Binding a nanobody to a YCII-related domain

A binding site built largely from beta strands poses a mixed chemical problem: a partner has to cover hydrophobic side chains while accommodating the charged groups that lie among them and in nearby loops. The target here, a YCII-related domain-containing protein from Tremellomycetes, presents such a surface to a nanobody of 119 residues. All structures and effects on binding described here are computed predictions, not laboratory measurements.

Target sequence: MPRFLCYCPDYPDSLEKRFSVRPQHLVAAKADLDSGVQSAQPPLCVHGVPFLPRIGTKQRDAVLPEGTPNIAGSFMIYRFDSIEECWARLKADVYWTAGVWDKERMEVEELIG

Starting nanobody: QVQLVESGGGLVQAGGTLKLSCAASGSISRLVFVAWYRQAPGKQRELVASILLGIDTAYADSVKGRFTISKDNAENTLYLRMNSLKPEDTAVYYCKAIKITSEGLYRYWGQGTQVTVSS

Predicted complex (target, then binder):
């Protein structure tokens, strides 16, 4: 089963929206990370973390409210049978449907599985 | 920007050993995917071995048990140790890396190094 490297950058100024829907996102992300535990199979999601704005950009240097993480997007590695199934999972994520992820900048790279 | 430079290729007898190096101009520990590909004359470029997230290694079936991928974060260098070489391993070997930033997913390739295995 191929692995897919998923780069999911956020729209500018999407932090408030990201945190408003984050509980829904984390439920789905945990299910993907935990998939296959009962069947002793590798999980659908093998890695998933947010990433920071690039050093040297206005977004990286922005002054945010205390305790607010400065997040610029998500990075995941999924296992699916096809790139089409991988995209289907990404488009089903609340970060896609709520408009957190910038649909025009998302990228998926197939890796050997 | 990451530049990748392969070295260590050459002519070797069948059954022999080579170690390829891929020097990166930046921190290799920050690259999410590093890999060796190869391209034989008249064939498509194929993945040989990879390291994902610094820990998850994978190999093409044709090289399993003979080749070992590794990296040295302090030297910013990716390696491919090739044992029990066969004439079928003759190819140009390329280093590839993927970097993720808030600005994009960036793919980098080296120039390649020739490996020739004589019978």
């Amino acid at each position: 089963m191929p692995r897919f490297l998923c780069y999911c950058p956020d729209y500018p100024d999407s932090l408030e929206k990201r945190f408003s829907v984050r509980p829904q996102h984390l439920v789905a992300a945990k299910a993907d990370l935990d998939s296959g535990v009962q069947s002793a199979q590798p999980p659908l999601c093998v890695h998933g973390v947010p990433f920071l704005p690039r050093i040297g950009t206005k977004q990286r240097d922005a002054v945010l409210p205390e305790g607010t993480p400065n997040i610029a997007g998500s990075f995941m590695i999924y296992r699916f049978d096809s790139i089409e199934e991988c995209w289907a999972r990404l488009k089903a994520d609340v970060y896609w449907t709520a408009g957190v992820w910038d649909k025009e900048r998302m990228e998926v790279e197939e890796l050997i599985g | 920007q990451v530049q990748l430079v392969e070295s260590g290729g050459g002519l070797v007898q069948a059954g022999g050993t080579l170690k390829l190096s891929c020097a990166a101009s930046g921190s290799i520990s920050r690259l999410v995917f590093v890999a060796w590909y190869r391209q034989a004359p008249g064939k498509q470029r194929e993945l040989v071995a990879s390291i994902l997230l610094g820990i998850d290694t994978a190999y093409a079936d044709s090289v399993k048990g003979r080749f070992t991928i590794s990296k040295d974060n302090a030297e910013n260098t990716l390696y491919l140790r090739m044992n029990s070489l066969k004439p079928e391993d003759t190819a140009v070997y390329y280093c590839k890396a993927i970097k993720i930033t808030s600005e994009g997913l960036y793919r980098y390739w080296g120039q390649g190094t020739q490996v020739t295995v004589s019978s």

Numbering runs sequentially along each chain and follows no antibody convention. Edits are always to the nanobody, whose three variable loops are CDR1, CDR2 and CDR3, and each design is made from the best design so far.

The first edit is leucine 105 to methionine in CDR3. The starting nanobody has no reliable placement on the target, so the leucine's contacts are unknown. The new design is expected to be a stronger binder, and the edit is kept. Met105 rests against target Leu5, Tyr7 and Glu107, where its flexible, unbranched chain may fit more easily than leucine.

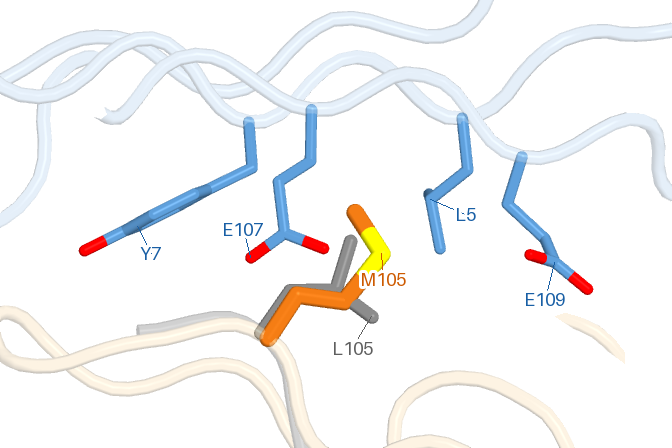
Leucine 105 to methionine, with the old side chain in gray, the new one in orange and target Leu5, Tyr7, Glu107 and Glu109 in blue. These views use one predicted model apiece and draw its polar contacts as dashes; the text counts only contacts that most of the models share.

Arginine 107 to phenylalanine replaces a CDR3 residue that forms salt bridges with target Glu107 and Glu109. A much weaker binder is expected. No dependable complex emerges, probably because a neutral ring cannot pair with the two carboxylates.

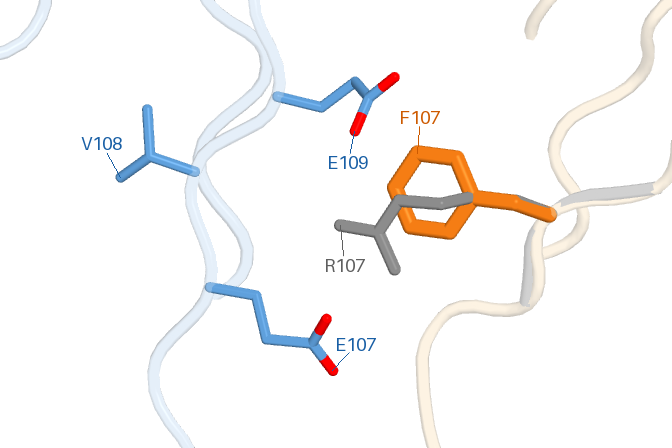
Arginine 107 to phenylalanine, overlaid on the earlier complex beside target Glu107 and Glu109.

In CDR1, phenylalanine 33 to leucine alters a contact with target Leu111. The design is expected to bind about as well as before and is not adopted. Leu33 touches the same residue, suggesting that an aromatic ring is unnecessary, and binder Met105 gains a contact with target Glu109.

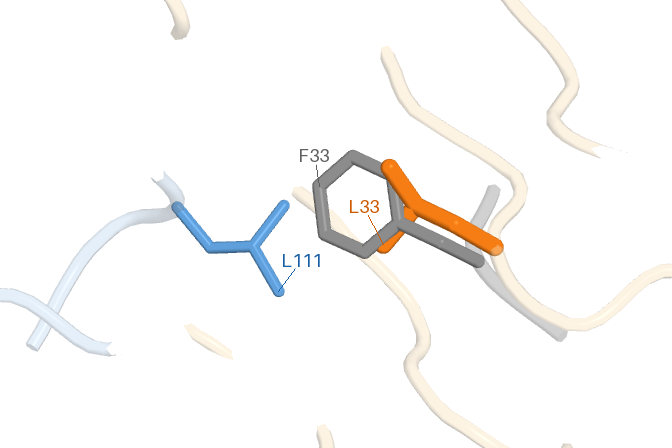
Phenylalanine 33 to leucine beside target Leu111.

Glutamate 103 to isoleucine changes a CDR3 residue that lies against target Arg54 and forms a salt bridge with it. This design is expected to be a weaker binder. Its placement becomes uncertain, plausibly because hydrocarbon cannot replace the charge pair.

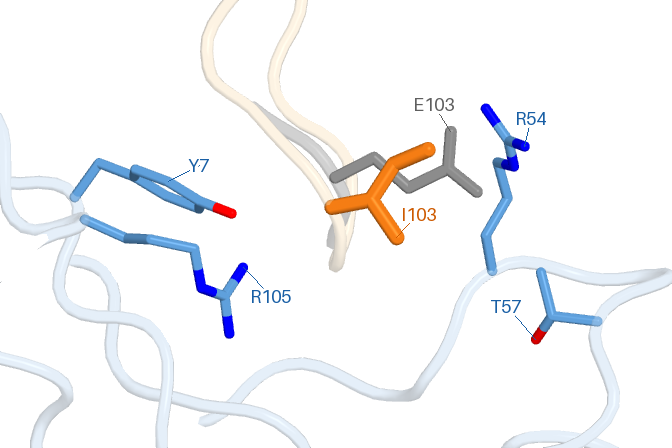
Glutamate 103 to isoleucine near target Arg54 and Arg105.

Arginine 107 to tryptophan returns to the partner of target Glu107 and Glu109. The result is expected to be a far weaker binder, with no clear binding arrangement. The indole can donate a hydrogen bond, but it lacks the charge these glutamates seem to need.

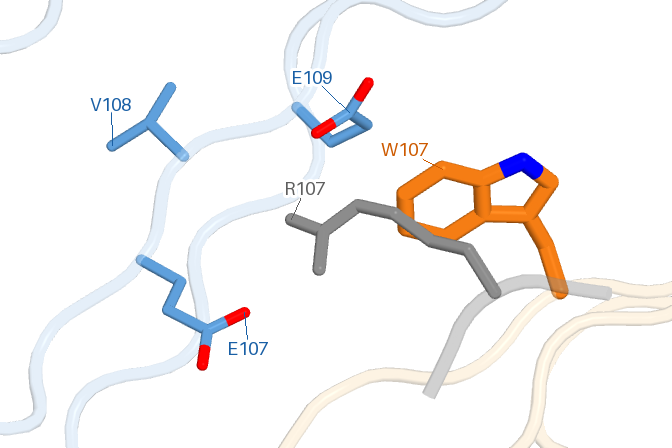
Arginine 107 to tryptophan near target Glu107 and Glu109.

Arginine 107 to histidine offers the same two glutamates a smaller, polar ring. Again a much weaker binder is expected, and the complex is poorly defined. Histidine is shorter than arginine and mostly neutral, so lost charge is a likely explanation for all three replacements.

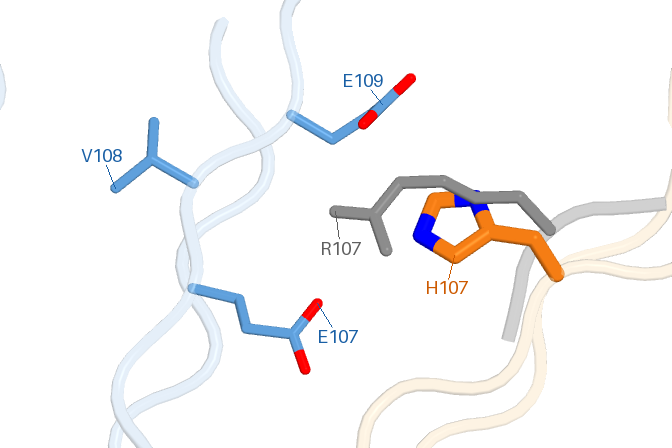
Arginine 107 to histidine near target Glu107 and Glu109.

Isoleucine 98 to tryptophan enlarges a CDR3 side chain that sits against target Leu5 and Glu109. The design is expected to be a much weaker binder. It cannot be placed reliably, perhaps because the indole is too bulky for this space.

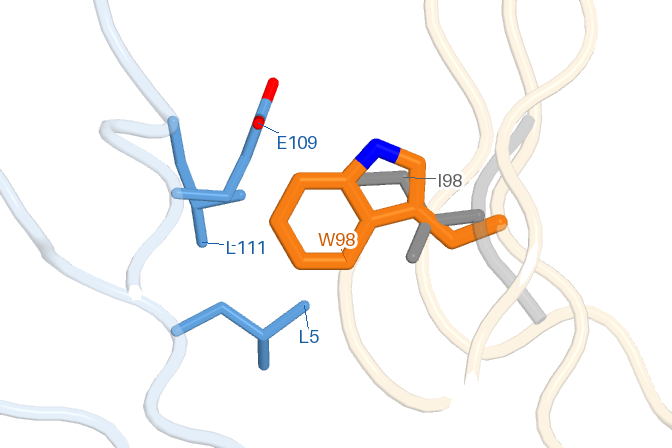
Isoleucine 98 to tryptophan, overlaid on the earlier complex beside target Leu5, Glu109 and Leu111.

The next design combines isoleucine 98 to serine with glycine 104 to leucine, both in CDR3. The isoleucine touches target Leu5 and Glu109, while the glycine makes a backbone hydrogen bond to target Tyr7. A far weaker binder is expected, without a convincing complex. Lost hydrophobic contact or crowding of the loop could be responsible, and this design cannot separate them.

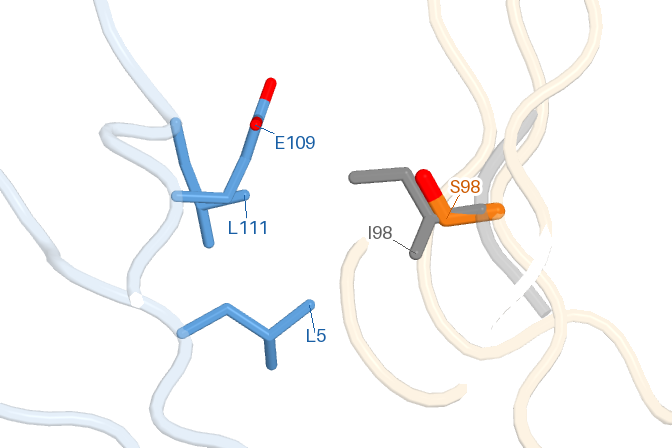
Isoleucine 98 to serine, overlaid on the earlier complex beside target Leu5, Glu109 and Leu111.

Glutamate 103 to aspartate shortens the side chain paired with target Arg54. Predicted binding is essentially unchanged, and glutamate stays. Asp103 preserves both the contact and the salt bridge, which, taken with the isoleucine result, suggests that charge matters more than length here.

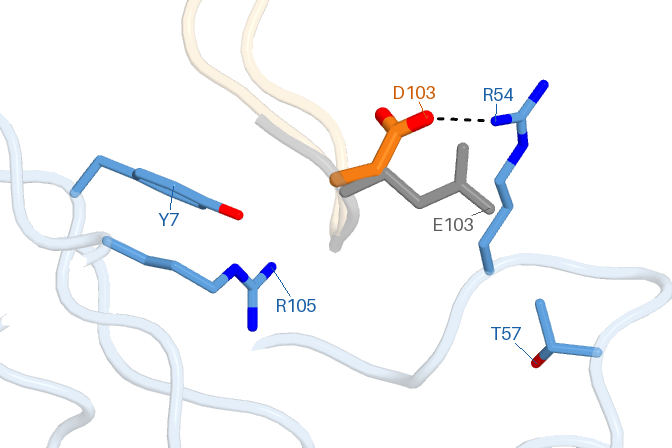
Glutamate 103 to aspartate near target Arg54 and Arg105.

Serine 50 to aspartate in CDR2 comes together with isoleucine 98 to threonine. The serine has no consistent target contact, whereas the isoleucine meets target Leu5 and Glu109. This combination is expected to be a much weaker binder, and its position on the target is unresolved. Either the added negative charge or the smaller, more polar threonine might be the cause.

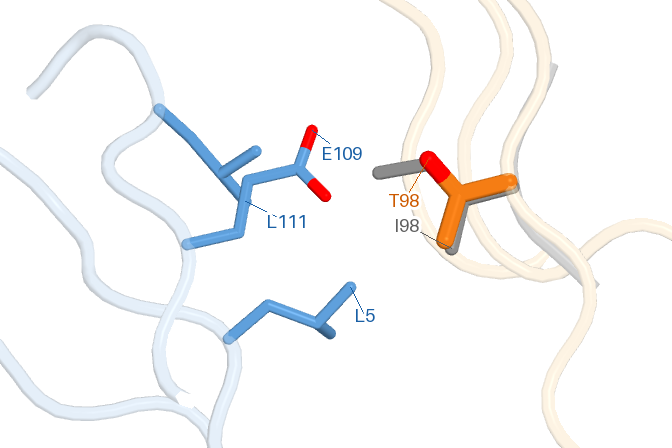
Isoleucine 98 to threonine near target Leu5, Glu109 and Leu111.

Alanine 58 to glutamine extends a CDR2 residue that only grazes target Arg3. The design is expected to be neither a stronger nor a weaker binder and is set aside. Gln58 lies against that arginine and hydrogen bonds to it, but the new bond may merely replace one with water.

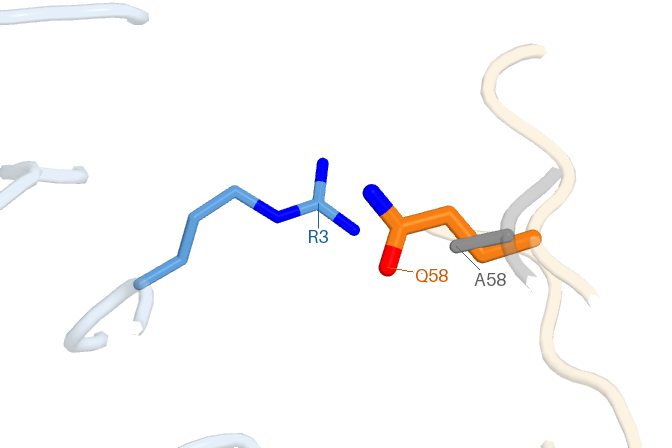
Alanine 58 to glutamine beside target Arg3.

Also in CDR2, leucine 53 to tyrosine changes a residue nestled against target His47, Phe75 and Ile77. A weaker binder is expected. The nanobody no longer settles into a clear position, possibly because this largely nonpolar patch accommodates leucine better than a long ring with a hydroxyl tip.

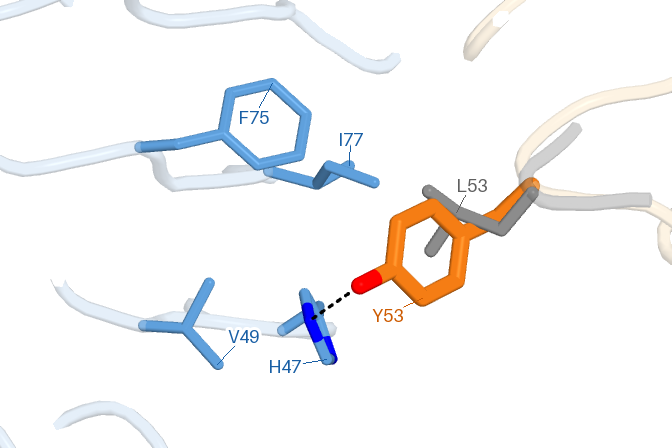
Leucine 53 to tyrosine among target His47, Val49, Phe75 and Ile77.

Methionine 105 to histidine revisits the contact with target Leu5, Tyr7 and Glu107. This design is expected to be a far weaker binder. As with leucine, no reliable complex is found, which suggests that the spot favors a slender, flexible, nonpolar chain.

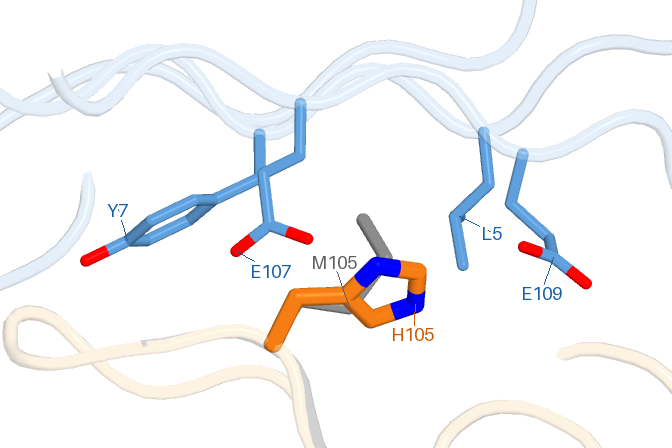
Methionine 105 to histidine, overlaid on the earlier complex beside target Leu5, Tyr7 and Glu107.

Aspartate 56 to glycine in CDR2 is paired with serine 102 to glycine in CDR3. The aspartate forms a salt bridge with target Arg3. The serine makes backbone hydrogen bonds to target Tyr7 and Arg105, touches target Phe51 and Pro53, and hydrogen bonds to the backbone of target Arg54. The expectation is a much weaker binder, of uncertain placement. Lost side-chain interactions and looser loops could both contribute, and neither edit can be singled out.

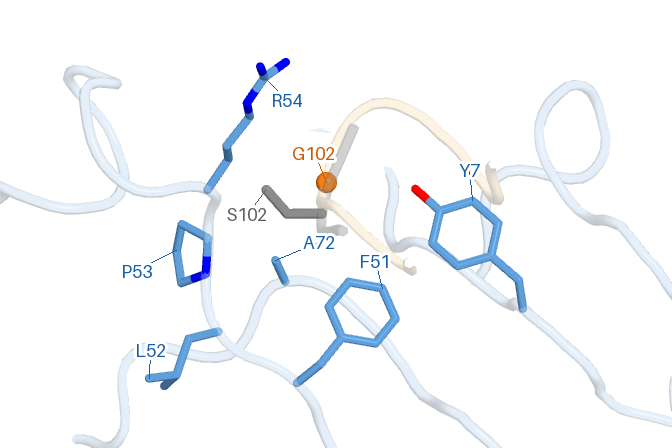
Serine 102 to glycine near target Tyr7, Phe51, Pro53 and Arg54.

Serine 50 to arginine puts a long, charged side chain at a position with no lasting target contact. Binding is expected to stay about the same, and the edit is not carried forward. Arg50 approaches the similarly charged target Arg3, although flexibility or surrounding water may soften the repulsion.

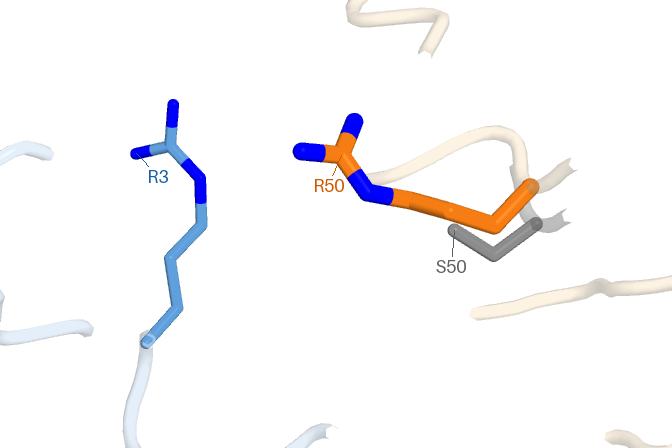
Serine 50 to arginine beside target Arg3.

Isoleucine 100 to tyrosine changes a CDR3 residue in contact with target Leu5, Tyr7 and Phe75. The design is expected to be a much stronger binder and becomes the best design so far. Tyr100 still meets target Tyr7 and Phe75 and now reaches Phe51, while both it and binder Met105 are out of contact with target Leu5. A ring among three aromatic partners probably more than repays that loss.

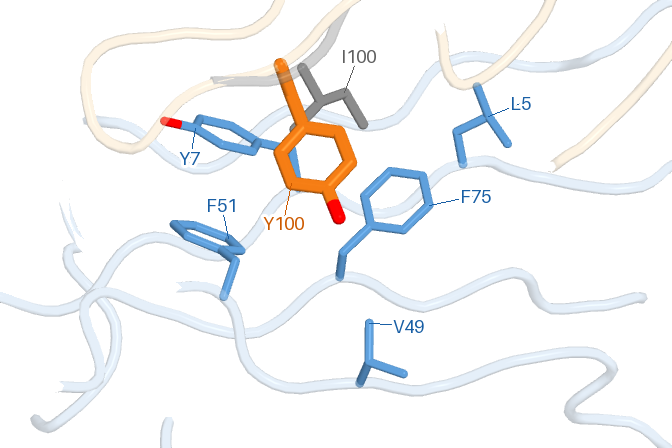
Isoleucine 100 to tyrosine among target Leu5, Tyr7, Phe51 and Phe75.

Glycine 104 to leucine, now on its own, adds a side chain where the backbone hydrogen bonds to target Tyr7. Compared with the Tyr100 design, it is expected to be a far weaker binder. No trustworthy complex results, suggesting that the loop needs glycine's small size or backbone freedom.

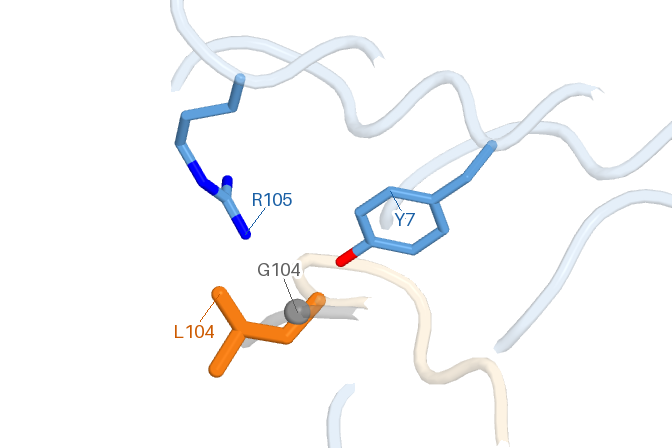
Glycine 104 to leucine, overlaid on the earlier complex beside target Tyr7 and Arg105.

Phenylalanine 33 to leucine returns alongside threonine 101 to asparagine in CDR3. The phenylalanine touches target Leu111, and the threonine lies against target Arg54 and makes a backbone hydrogen bond to target Tyr7. A stronger binder is expected, and both edits are kept. The new residues retain these contacts, while target Leu5 regains binder Met105 and loses binder Ile98. The contacts do not clearly explain the gain. Leu33 alone makes little difference in an earlier design, but Asn101 is never tested alone, so the credit belongs to the pair.

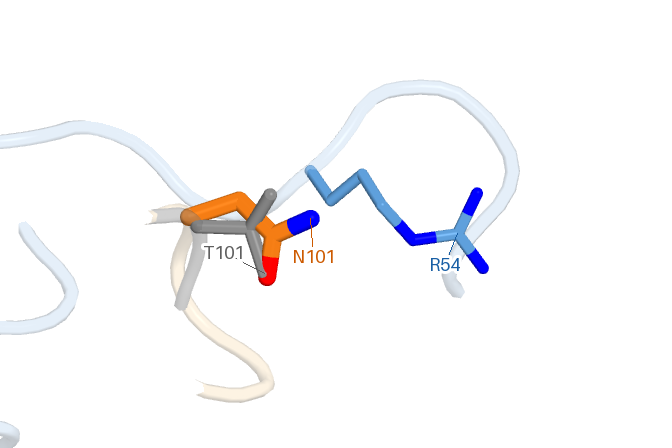
Threonine 101 to asparagine beside target Arg54.

This design is the best overall, carrying phenylalanine 33 to leucine, isoleucine 100 to tyrosine, threonine 101 to asparagine and leucine 105 to methionine. It is expected to be a much stronger binder than the starting nanobody, although its interface is predicted with only moderate confidence.

Final nanobody: QVQLVESGGGLVQAGGTLKLSCAASGSISRLVLVAWYRQAPGKQRELVASILLGIDTAYADSVKGRFTISKDNAENTLYLRMNSLKPEDTAVYYCKAIKYNSEGMYRYWGQGTQVTVSS

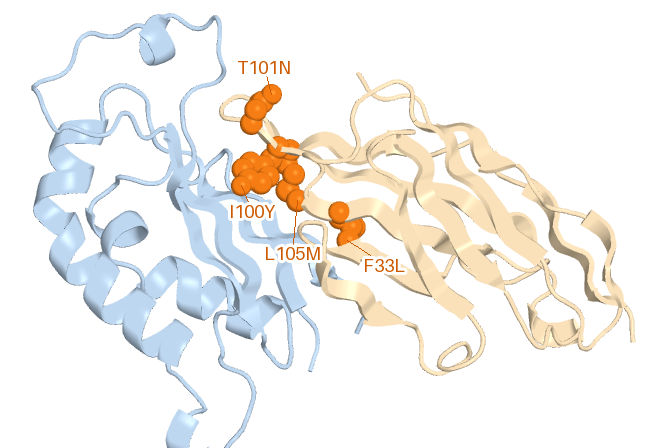
The whole final complex, with the target in pale blue, the nanobody in pale orange and the side chains that differ from the start as orange spheres.

Against this target, the predictions favor an interface carried mainly by CDR3. They prefer an aromatic side chain at binder position 100, among target Tyr7, Phe51 and Phe75, and a flexible nonpolar one at 105, against target Leu5 and Tyr7. The intervening loop makes backbone hydrogen bonds to target Tyr7 and Arg105 and fares best with glycine at 104. Matching charges complete this region: arginine at binder position 107 faces target Glu107 and Glu109, and either acidic residue at 103 faces target Arg54. Elsewhere, leucine suits binder positions 33 and 53. The modelled complex also pairs binder Asp56 with target Arg3 and binder Lys96 with target Glu109, and sets binder Leu47 and Leu52 against target Leu111, though no design isolates these contributions.

The predictions argue against removing the charge at binder position 103 or 107, placing a large ring at 53 or 98, or putting leucine at 104 or histidine at 105. Small polar residues at 98 and glycines at 56 and 102 also look unfavorable, but are seen only in combined edits. Reaching toward target Arg3 with glutamine at 58 or arginine at 50 brings no expected gain.